How do you grip a protein surface made mostly of loops, where acidic side chains sit among prolines, a few aromatic rings and stretches of exposed backbone? Water already solvates the polar groups well, so a binder has to make up for the interactions it displaces. That is the problem at this site on a DUF3828 domain-containing protein from Kosakonia.

Target sequence: MRYVLSLLLALYLPFASANTGTDVQKEITAFYTYYLNEFGKTPPDELIKTKTMQQWASKKLLARMAVIYDMPEQELLGSDYFTYCQDYDPAWIARLNVSPAKPDGDSMKLDVSLGIENNKAKHLQVWTRKEEGKWKIWRVVDAGNHYEQKLY

Starting minibinder, 94 residues: GPLPPAKRARVLARTFGLLKRLIEDVFPPEDYPIIYRFGEQYVAALIDGRDADAVVREAERELAGDPALGAKFKRLIVRQRPRLEKLVAYLRSQ

Co-folded model of the target and the binder:
Amino acid sequence: MRYVLSLLLALYLPFASANTGTDVQKEITAFYTYYLNEFGKTPPDELIKTKTMQQWASKKLLARMAVIYDMPEQELLGSDYFTYCQDYDPAWIARLNVSPAKPDGDSMKLDVSLGIENNKAKHLQVWTRKEEGKWKIWRVVDAGNHYEQKLY
Amino acid sequence: GPLPPAKRARVLARTFGLLKRLIEDVFPPEDYPIIYRFGEQYVAALIDGRDADAVVREAERELAGDPALGAKFKRLIVRQRPRLEKLVAYLRSQ
């Protein structure tokens, strides 16, 4: 009995996800290329309100960040949420690396490596979930440091 | 309106204290003397309602011999401006 139900679910997954891991990888690579180029040019409280950011980040995440940025004395965002970096120079974008995405429940999870100052790297884990037909970021963790800014 | 001198001193100390720690997270110690000076001028301009972006432009001019250093300062200010402005506004209201 359970094997018949599991087989039917498996048949539906290939139609929905044949290239999903690579498609999500491309989207997140495009996001980080964009975001890192904007890092030192657009104030983060303005950037997160743009329609462009809504293409890659969940509405709930962006709305919560907007609330936090309006607080005068907040400790929830100690560093940039999407990068966990205090600084980023666009010249370092060439060392961006994004893994293919892997399923994790209703999410697709990626490993992201950001080249940073002094030939070091920031190692992130990124979760996306489908929202309005697009895979949007809802969670980012500083995996290299085993650290997450909990915004909720 | 202008702050009383004692309150202005407290607002400046608190707000530049934050920016100083942010500078220390980004810049190496050899840059602290010059970056602290521009940072304090930036915060003072915010508090006094002066053109704080003019401080950034002056910093870029004075650091023209080291453009990467000026760019790094500008990136820090662009990213931290929301925090600095909100803190100034909050402390003024107290």

All structures and all shifts in binding here are computed predictions, with no experimental confirmation.

The binder meets the target mainly through helix 4, from Lys72 to Tyr90, with Arg14 and Val26 contributing from helix 1. Each mutant is built on and compared with the current lead, initially the starting design. Replacements always refer to the binder.

K72E/R79H/R81M is predicted to bind much more weakly. In the lead, Lys72 forms salt bridges with target Asp87 and Glu117, while Arg79 pairs with target Asp80, lies against Phe39 and Pro44, and hydrogen-bonds to the Phe39 backbone. Binder Arg81 is peripheral. The mutant has no reliable pose, but reversing a charge beside carboxylates and shortening Arg79 are both plausible costs.

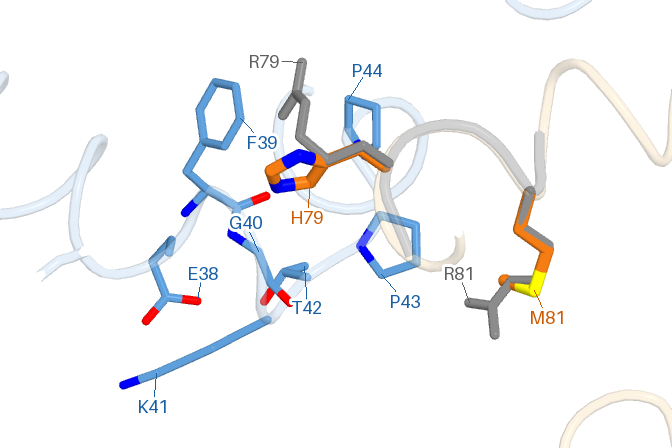
R79H/R81M overlaid on the lead's pose near target Phe39, Pro43 and Pro44, with old side chains gray, new ones orange and target residues blue. These views use one predicted model apiece and draw its polar contacts as dashes; some don't hold up in repeat predictions, and the text doesn't count them.

R75W/K86R is predicted to diminish binding sharply. Binder Arg75 rests against target Gly40 and bridges Asp87 and Asp89; binder Lys86 pairs with target Asp70. The mutant cannot be placed with confidence. Since position 86 keeps its charge, the bulky, neutral tryptophan is the likelier culprit.

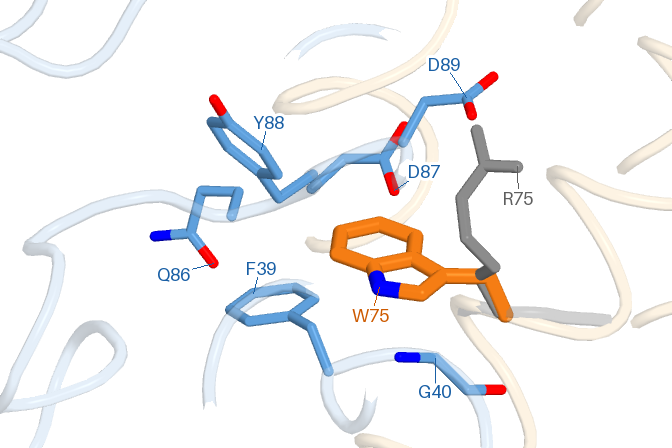
R75W overlaid on the lead's pose beside target Gly40, Asp87 and Asp89.

With K72N/R75A/R79W, the design is predicted to bind far more weakly. All three replacements remove positive charges that faced target carboxylates, among them Asp80, Asp87 and Asp89. No dependable complex emerges, and lost charge pairing is a reasonable, though unproven, explanation.

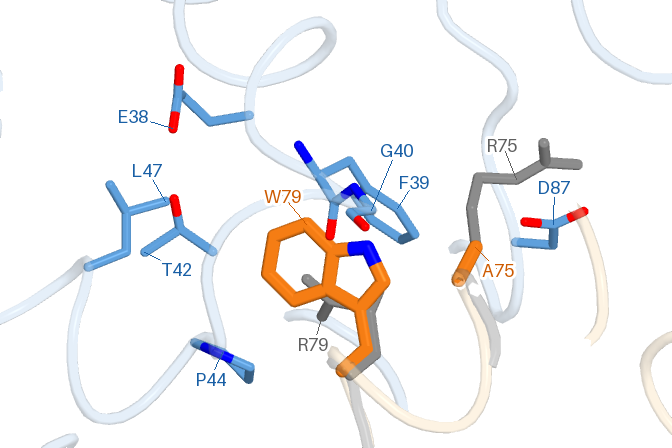
R75A/R79W overlaid on the lead's pose near target Phe39, Gly40 and Asp87.

The K72L/V78S/K86Y mutant is predicted to bind much more weakly. Both lysines had made salt bridges, and Val78 had nestled against the target loop from Gly40 to Pro43. Serine offers that loop less surface, but with the pose uncertain, lost packing cannot be separated from lost charge.

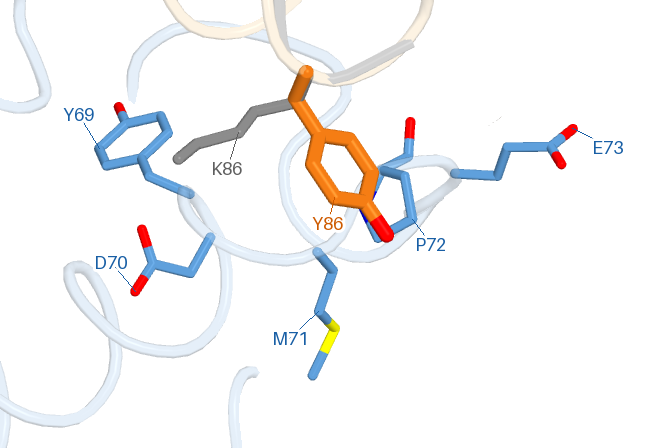
K86Y overlaid on the lead's pose beside target Tyr69, Asp70 and Pro72.

V26T/R75H/R79W is predicted to diminish binding greatly. Threonine adds a hydroxyl where Val26 meets target Gln86 and Asp87, and both central arginines become rings with little or no charge. The arrangement is unresolved, though neither ring is likely to reproduce arginine's pairing with aspartate.

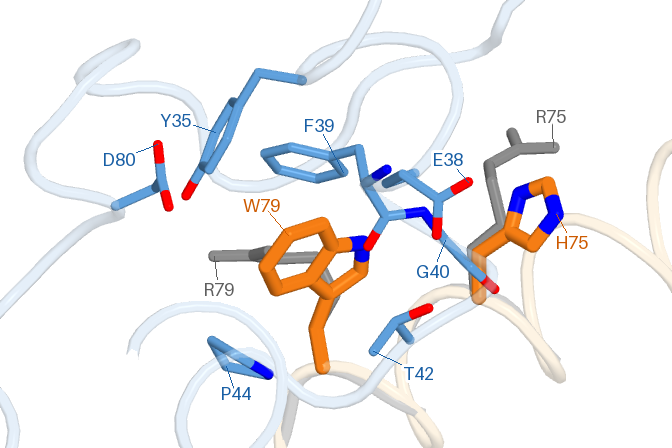
R75H/R79W overlaid on the lead's pose near target Phe39, Gly40 and Asp80.

V78W/R79I/P82T is predicted to bind far more weakly. The original three residues together cover the target loop from Phe39 to Asp45. Isoleucine can supply neither the salt bridge nor the side-chain hydrogen bonding of Arg79, and tryptophan may crowd the loop, although there is no trustworthy pose to check.

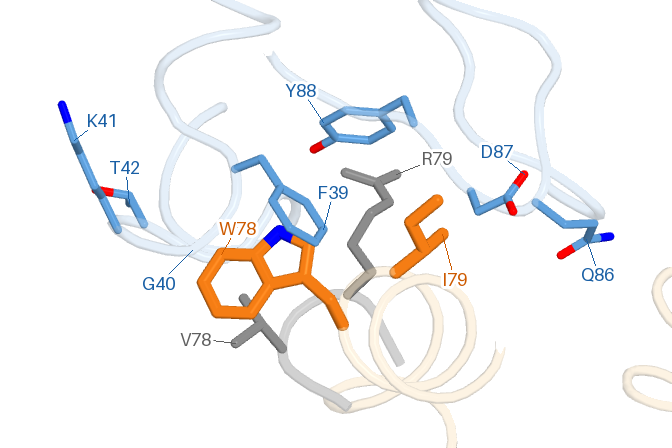
V78W/R79I with target Phe39, Gly40, Lys41 and Asp87.

Combining V78Q/Q80Y/Y90I is predicted to diminish binding severely. Besides altering Val78 at the loop, it changes Gln80, which only grazes target Gln86, and Tyr90, which leans on target Pro72 and Glu73. Every charged residue survives, yet no convincing pose does; the contacts do not reveal why.

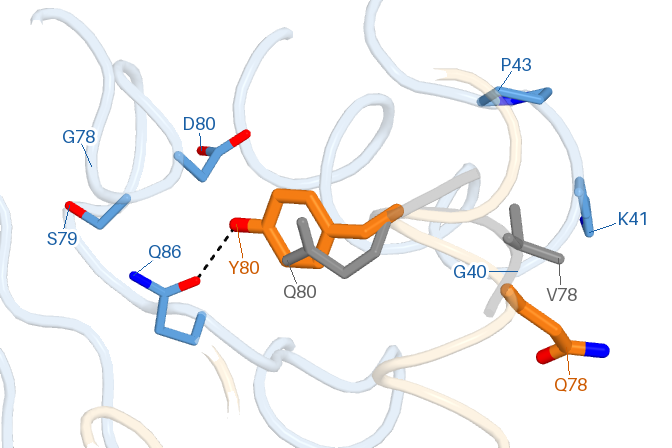
V78Q/Q80Y with target Gly40, Pro43, Asp80 and Gln86.

K86G/L87R is predicted to leave binding about the same. Gly86 gives up the salt bridge to target Asp70, while Arg87 keeps leucine's contact with target Glu73 and adds a salt bridge to it. One ion pair may compensate for the other, or neither may matter much. The starting design remains the current lead.

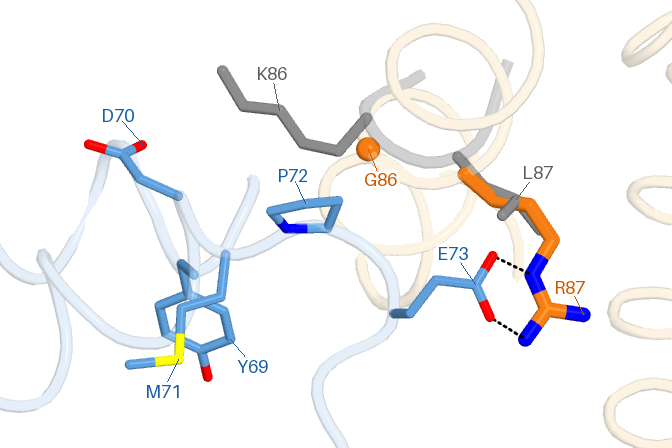
K86G/L87R with target Asp70, Pro72 and Glu73.

V78N/Y90N is predicted to boost binding. Asn78 trades valine's broad loop contact for a hydrogen bond to the backbone of target Gly40. Asn90 still touches target Pro72 but no longer Glu73. An amide suits exposed backbone, which may help, though either replacement could be responsible. Both carry forward in the new lead.

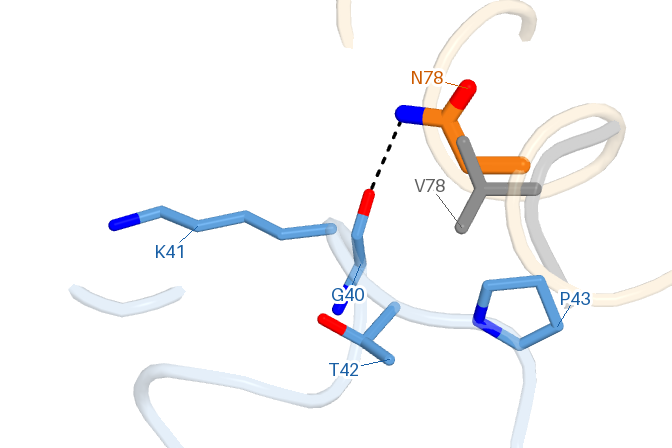
V78N beside target Gly40, Lys41, Thr42 and Pro43.

Against that lead, R79Q/R83H/N90Y is predicted to bind much more weakly. It removes the charge that Arg79 presents to target Asp80, along with Arg83, which here hydrogen-bonds to the backbone of target Gln74. The new pose is unreliable, but the starting design accommodates Tyr90, so suspicion falls on the lost arginines.

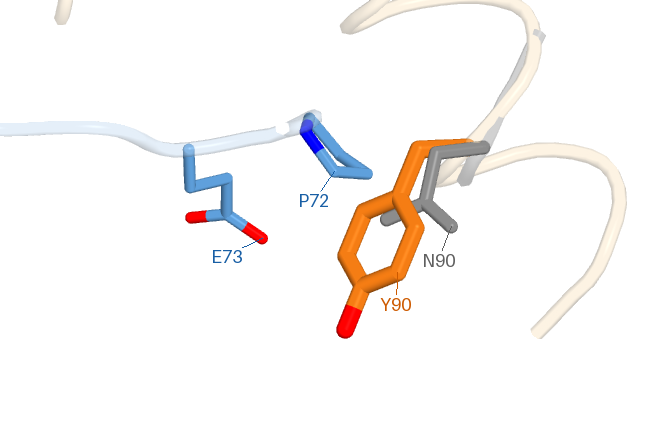
N90Y overlaid on the lead's pose beside target Pro72 and Glu73.

R75L/N78Q/N90I is predicted to diminish binding steeply. In the current lead, Arg75 pairs with target Asp87 and hydrogen-bonds to the Tyr88 backbone, and a leucine side chain can do neither. The longer Gln78 might also miss target Gly40, and Ile90 alters the contact with target Pro72. No firm pose is available to test these ideas.

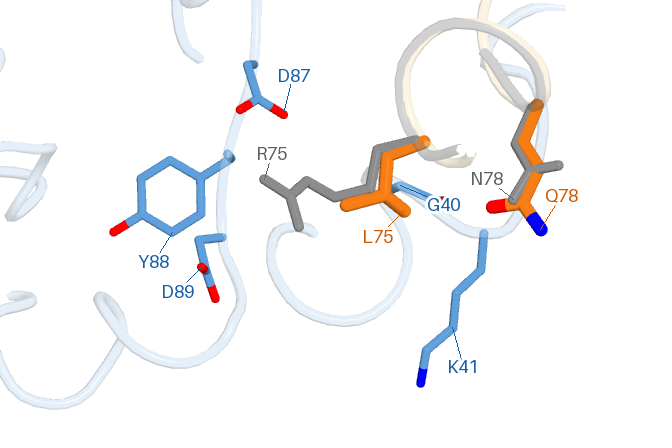
R75L/N78Q overlaid on the lead's pose near target Gly40, Asp87 and Tyr88.

The R21D/V26L/P82Y mutant is predicted to bind more tightly. Where Pro82 touched target Pro43 and Asp45, Tyr82 spreads across Pro44, Asp45 and Tyr69. On helix 1, Leu26 retains target Gln86 and Asp87, while Asp21 loses arginine's glancing contact with target Glu75. Elsewhere, binder Lys86 gains packing against target Asp70, but binder Asp25 and Lys72 let go of target Gln86 and Glu117, respectively. The larger side chains at 26 and 82 may bury more surface, though neither is tested alone. This becomes the current lead.

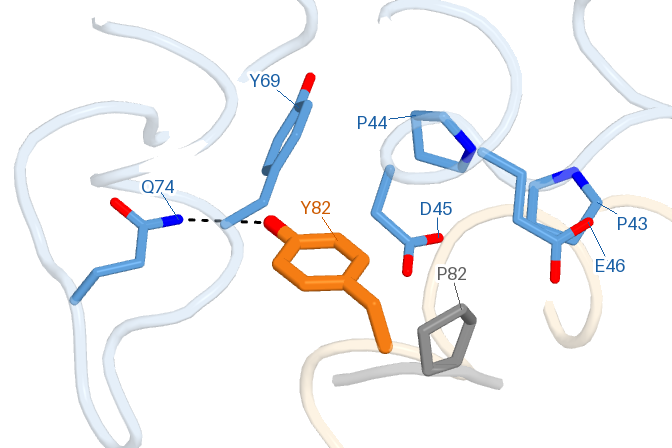
P82Y with target Pro44, Asp45 and Tyr69.

L26Q/R83Y is predicted to bind far more weakly. Leu26 had packed against target Gln86 and Asp87, whereas Arg83 only brushes target Pro72 in this lead. Position 26 may prefer a nonpolar side chain, or tyrosine may not fit at 83; without a credible pose, the cause stays open.

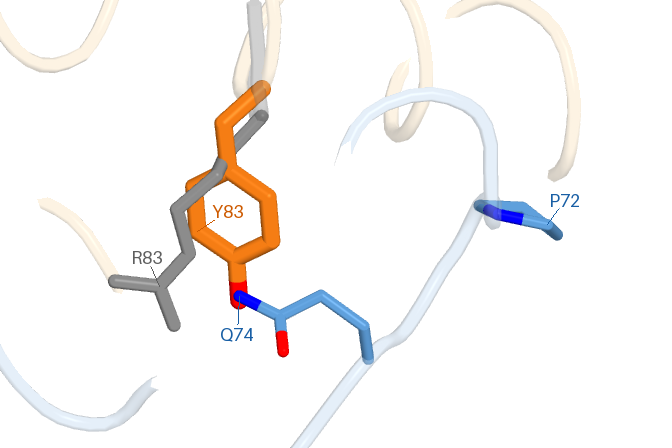
R83Y overlaid on the lead's pose near target Pro72 and Gln74.

R79M/Y82N is predicted to diminish binding heavily. Methionine keeps much of arginine's length but lacks the guanidinium group suited to target Asp80 and the Phe39 backbone. Asn82 also drops the ring that reached target Tyr69. Although the pose is doubtful, the result fits a need for more than packing at 79.

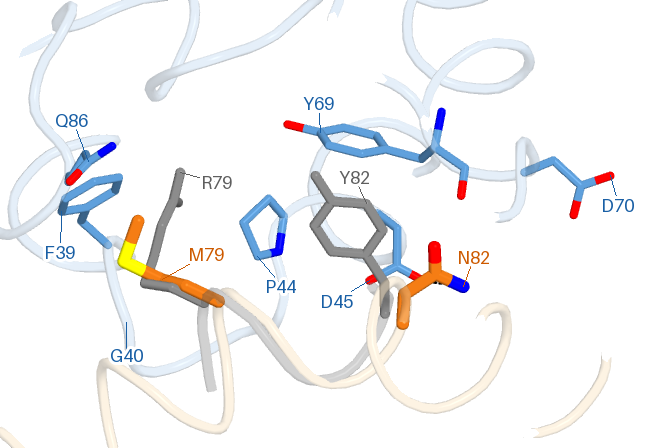
R79M/Y82N with target Phe39, Pro44, Asp45 and Tyr69.

N78V/R81K/Y82G is predicted to boost binding. Val78 exchanges asparagine's backbone hydrogen bonds for renewed packing along target Gly40 to Pro43. Lys81 makes no lasting contact, and Gly82 hardly reaches target Asp45. Meanwhile, binder Lys86 switches its salt bridge from target Asp70 to Asp45 and settles against Tyr69, perhaps using room vacated by the binder's tyrosine. All three replacements enter the current lead, so Asn78 is evidently dispensable in this setting.

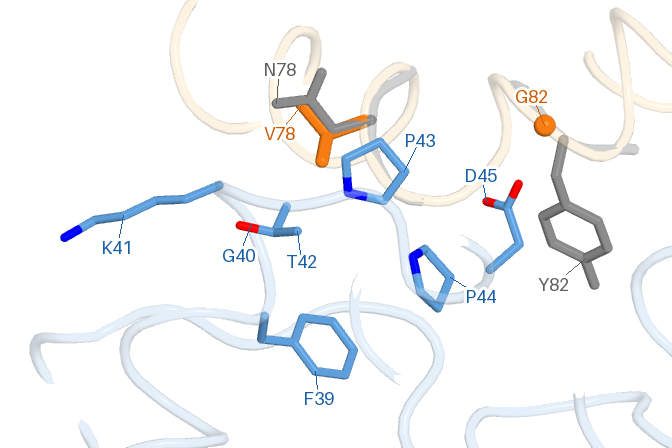
N78V/Y82G along the target loop from Phe39 to Asp45.

For L26V/K86R/N90Y, predicted binding is essentially unchanged. Val26 and Tyr90 touch the same target residues as their predecessors. Arg86 preserves the salt bridge to target Asp45 and adds a hydrogen bond to the Tyr69 backbone, and binder Asp25 and Lys81 pick up packing. These extra contacts bring no clear benefit, so the lead stays.

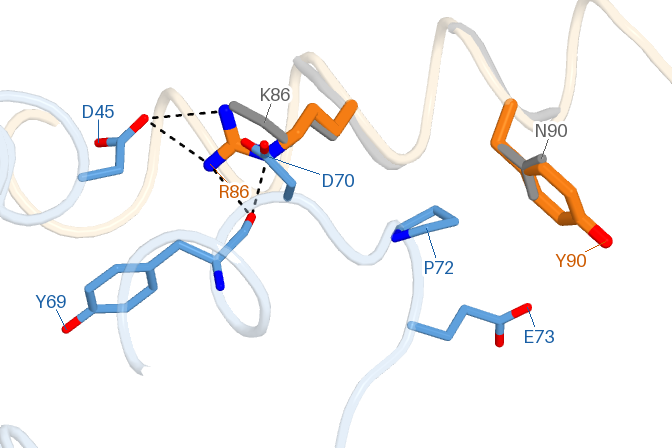
K86R/N90Y with target Asp45, Tyr69, Asp70 and Pro72.

R75N/L87V is predicted to bind much more weakly. Asn75 still touches target Gly40 but loses arginine's hold on Asp87, Tyr88 and Asp89. Val87 contacts target Pro72 instead of Glu73, and binder Lys86 regains its salt bridge to target Asp70. The likeliest cost is that asparagine is too short, and lacks the charge, to engage the acidic loop.

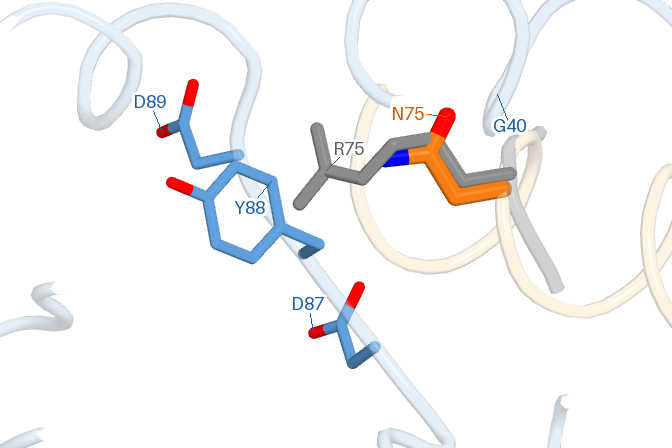
R75N with target Gly40, Asp87, Tyr88 and Asp89.

The best design overall is therefore the lead produced by N78V/R81K/Y82G. It differs from the start by R21D/V26L/R81K/P82G/Y90N, has a confidently modelled interface, and is predicted to bind far more tightly.

Final sequence: GPLPPAKRARVLARTFGLLKDLIEDLFPPEDYPIIYRFGEQYVAALIDGRDADAVVREAERELAGDPALGAKFKRLIVRQKGRLEKLVANLRSQ

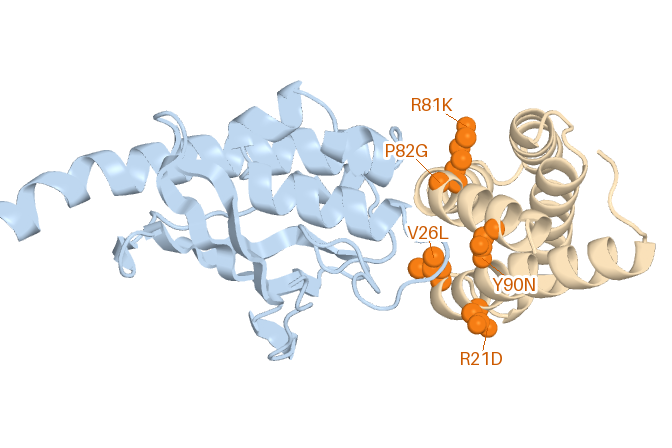
The final complex, with the target pale blue, the binder pale orange and side chains that differ from the start as orange spheres.

For this target, the predictions favor arginines at binder positions 75 and 79. Each combines a salt bridge, packing and a backbone hydrogen bond: Arg75 at target Asp87 to Asp89, and Arg79 at target Asp80 and Phe39. Every mutant lacking either is predicted to bind much more weakly, although each also carries other replacements.

Around that pair, the favored binders have valine or asparagine at 78 against the target's Gly40 loop, and leucine or valine at 26. Lysine or arginine suits 86, near target Asp45 and Asp70, though glycine is tolerated alongside Arg87. Binder Arg14 and Leu87 engage target Glu73, and asparagine or tyrosine at 90 meets target Pro72. Position 82 accepts very different sizes and is best judged together with its neighbors. The predictions argue against stripping positive charge from the middle of helix 4, substituting rings or hydrophobic chains for the two arginines, or assuming that more contacts mean tighter binding.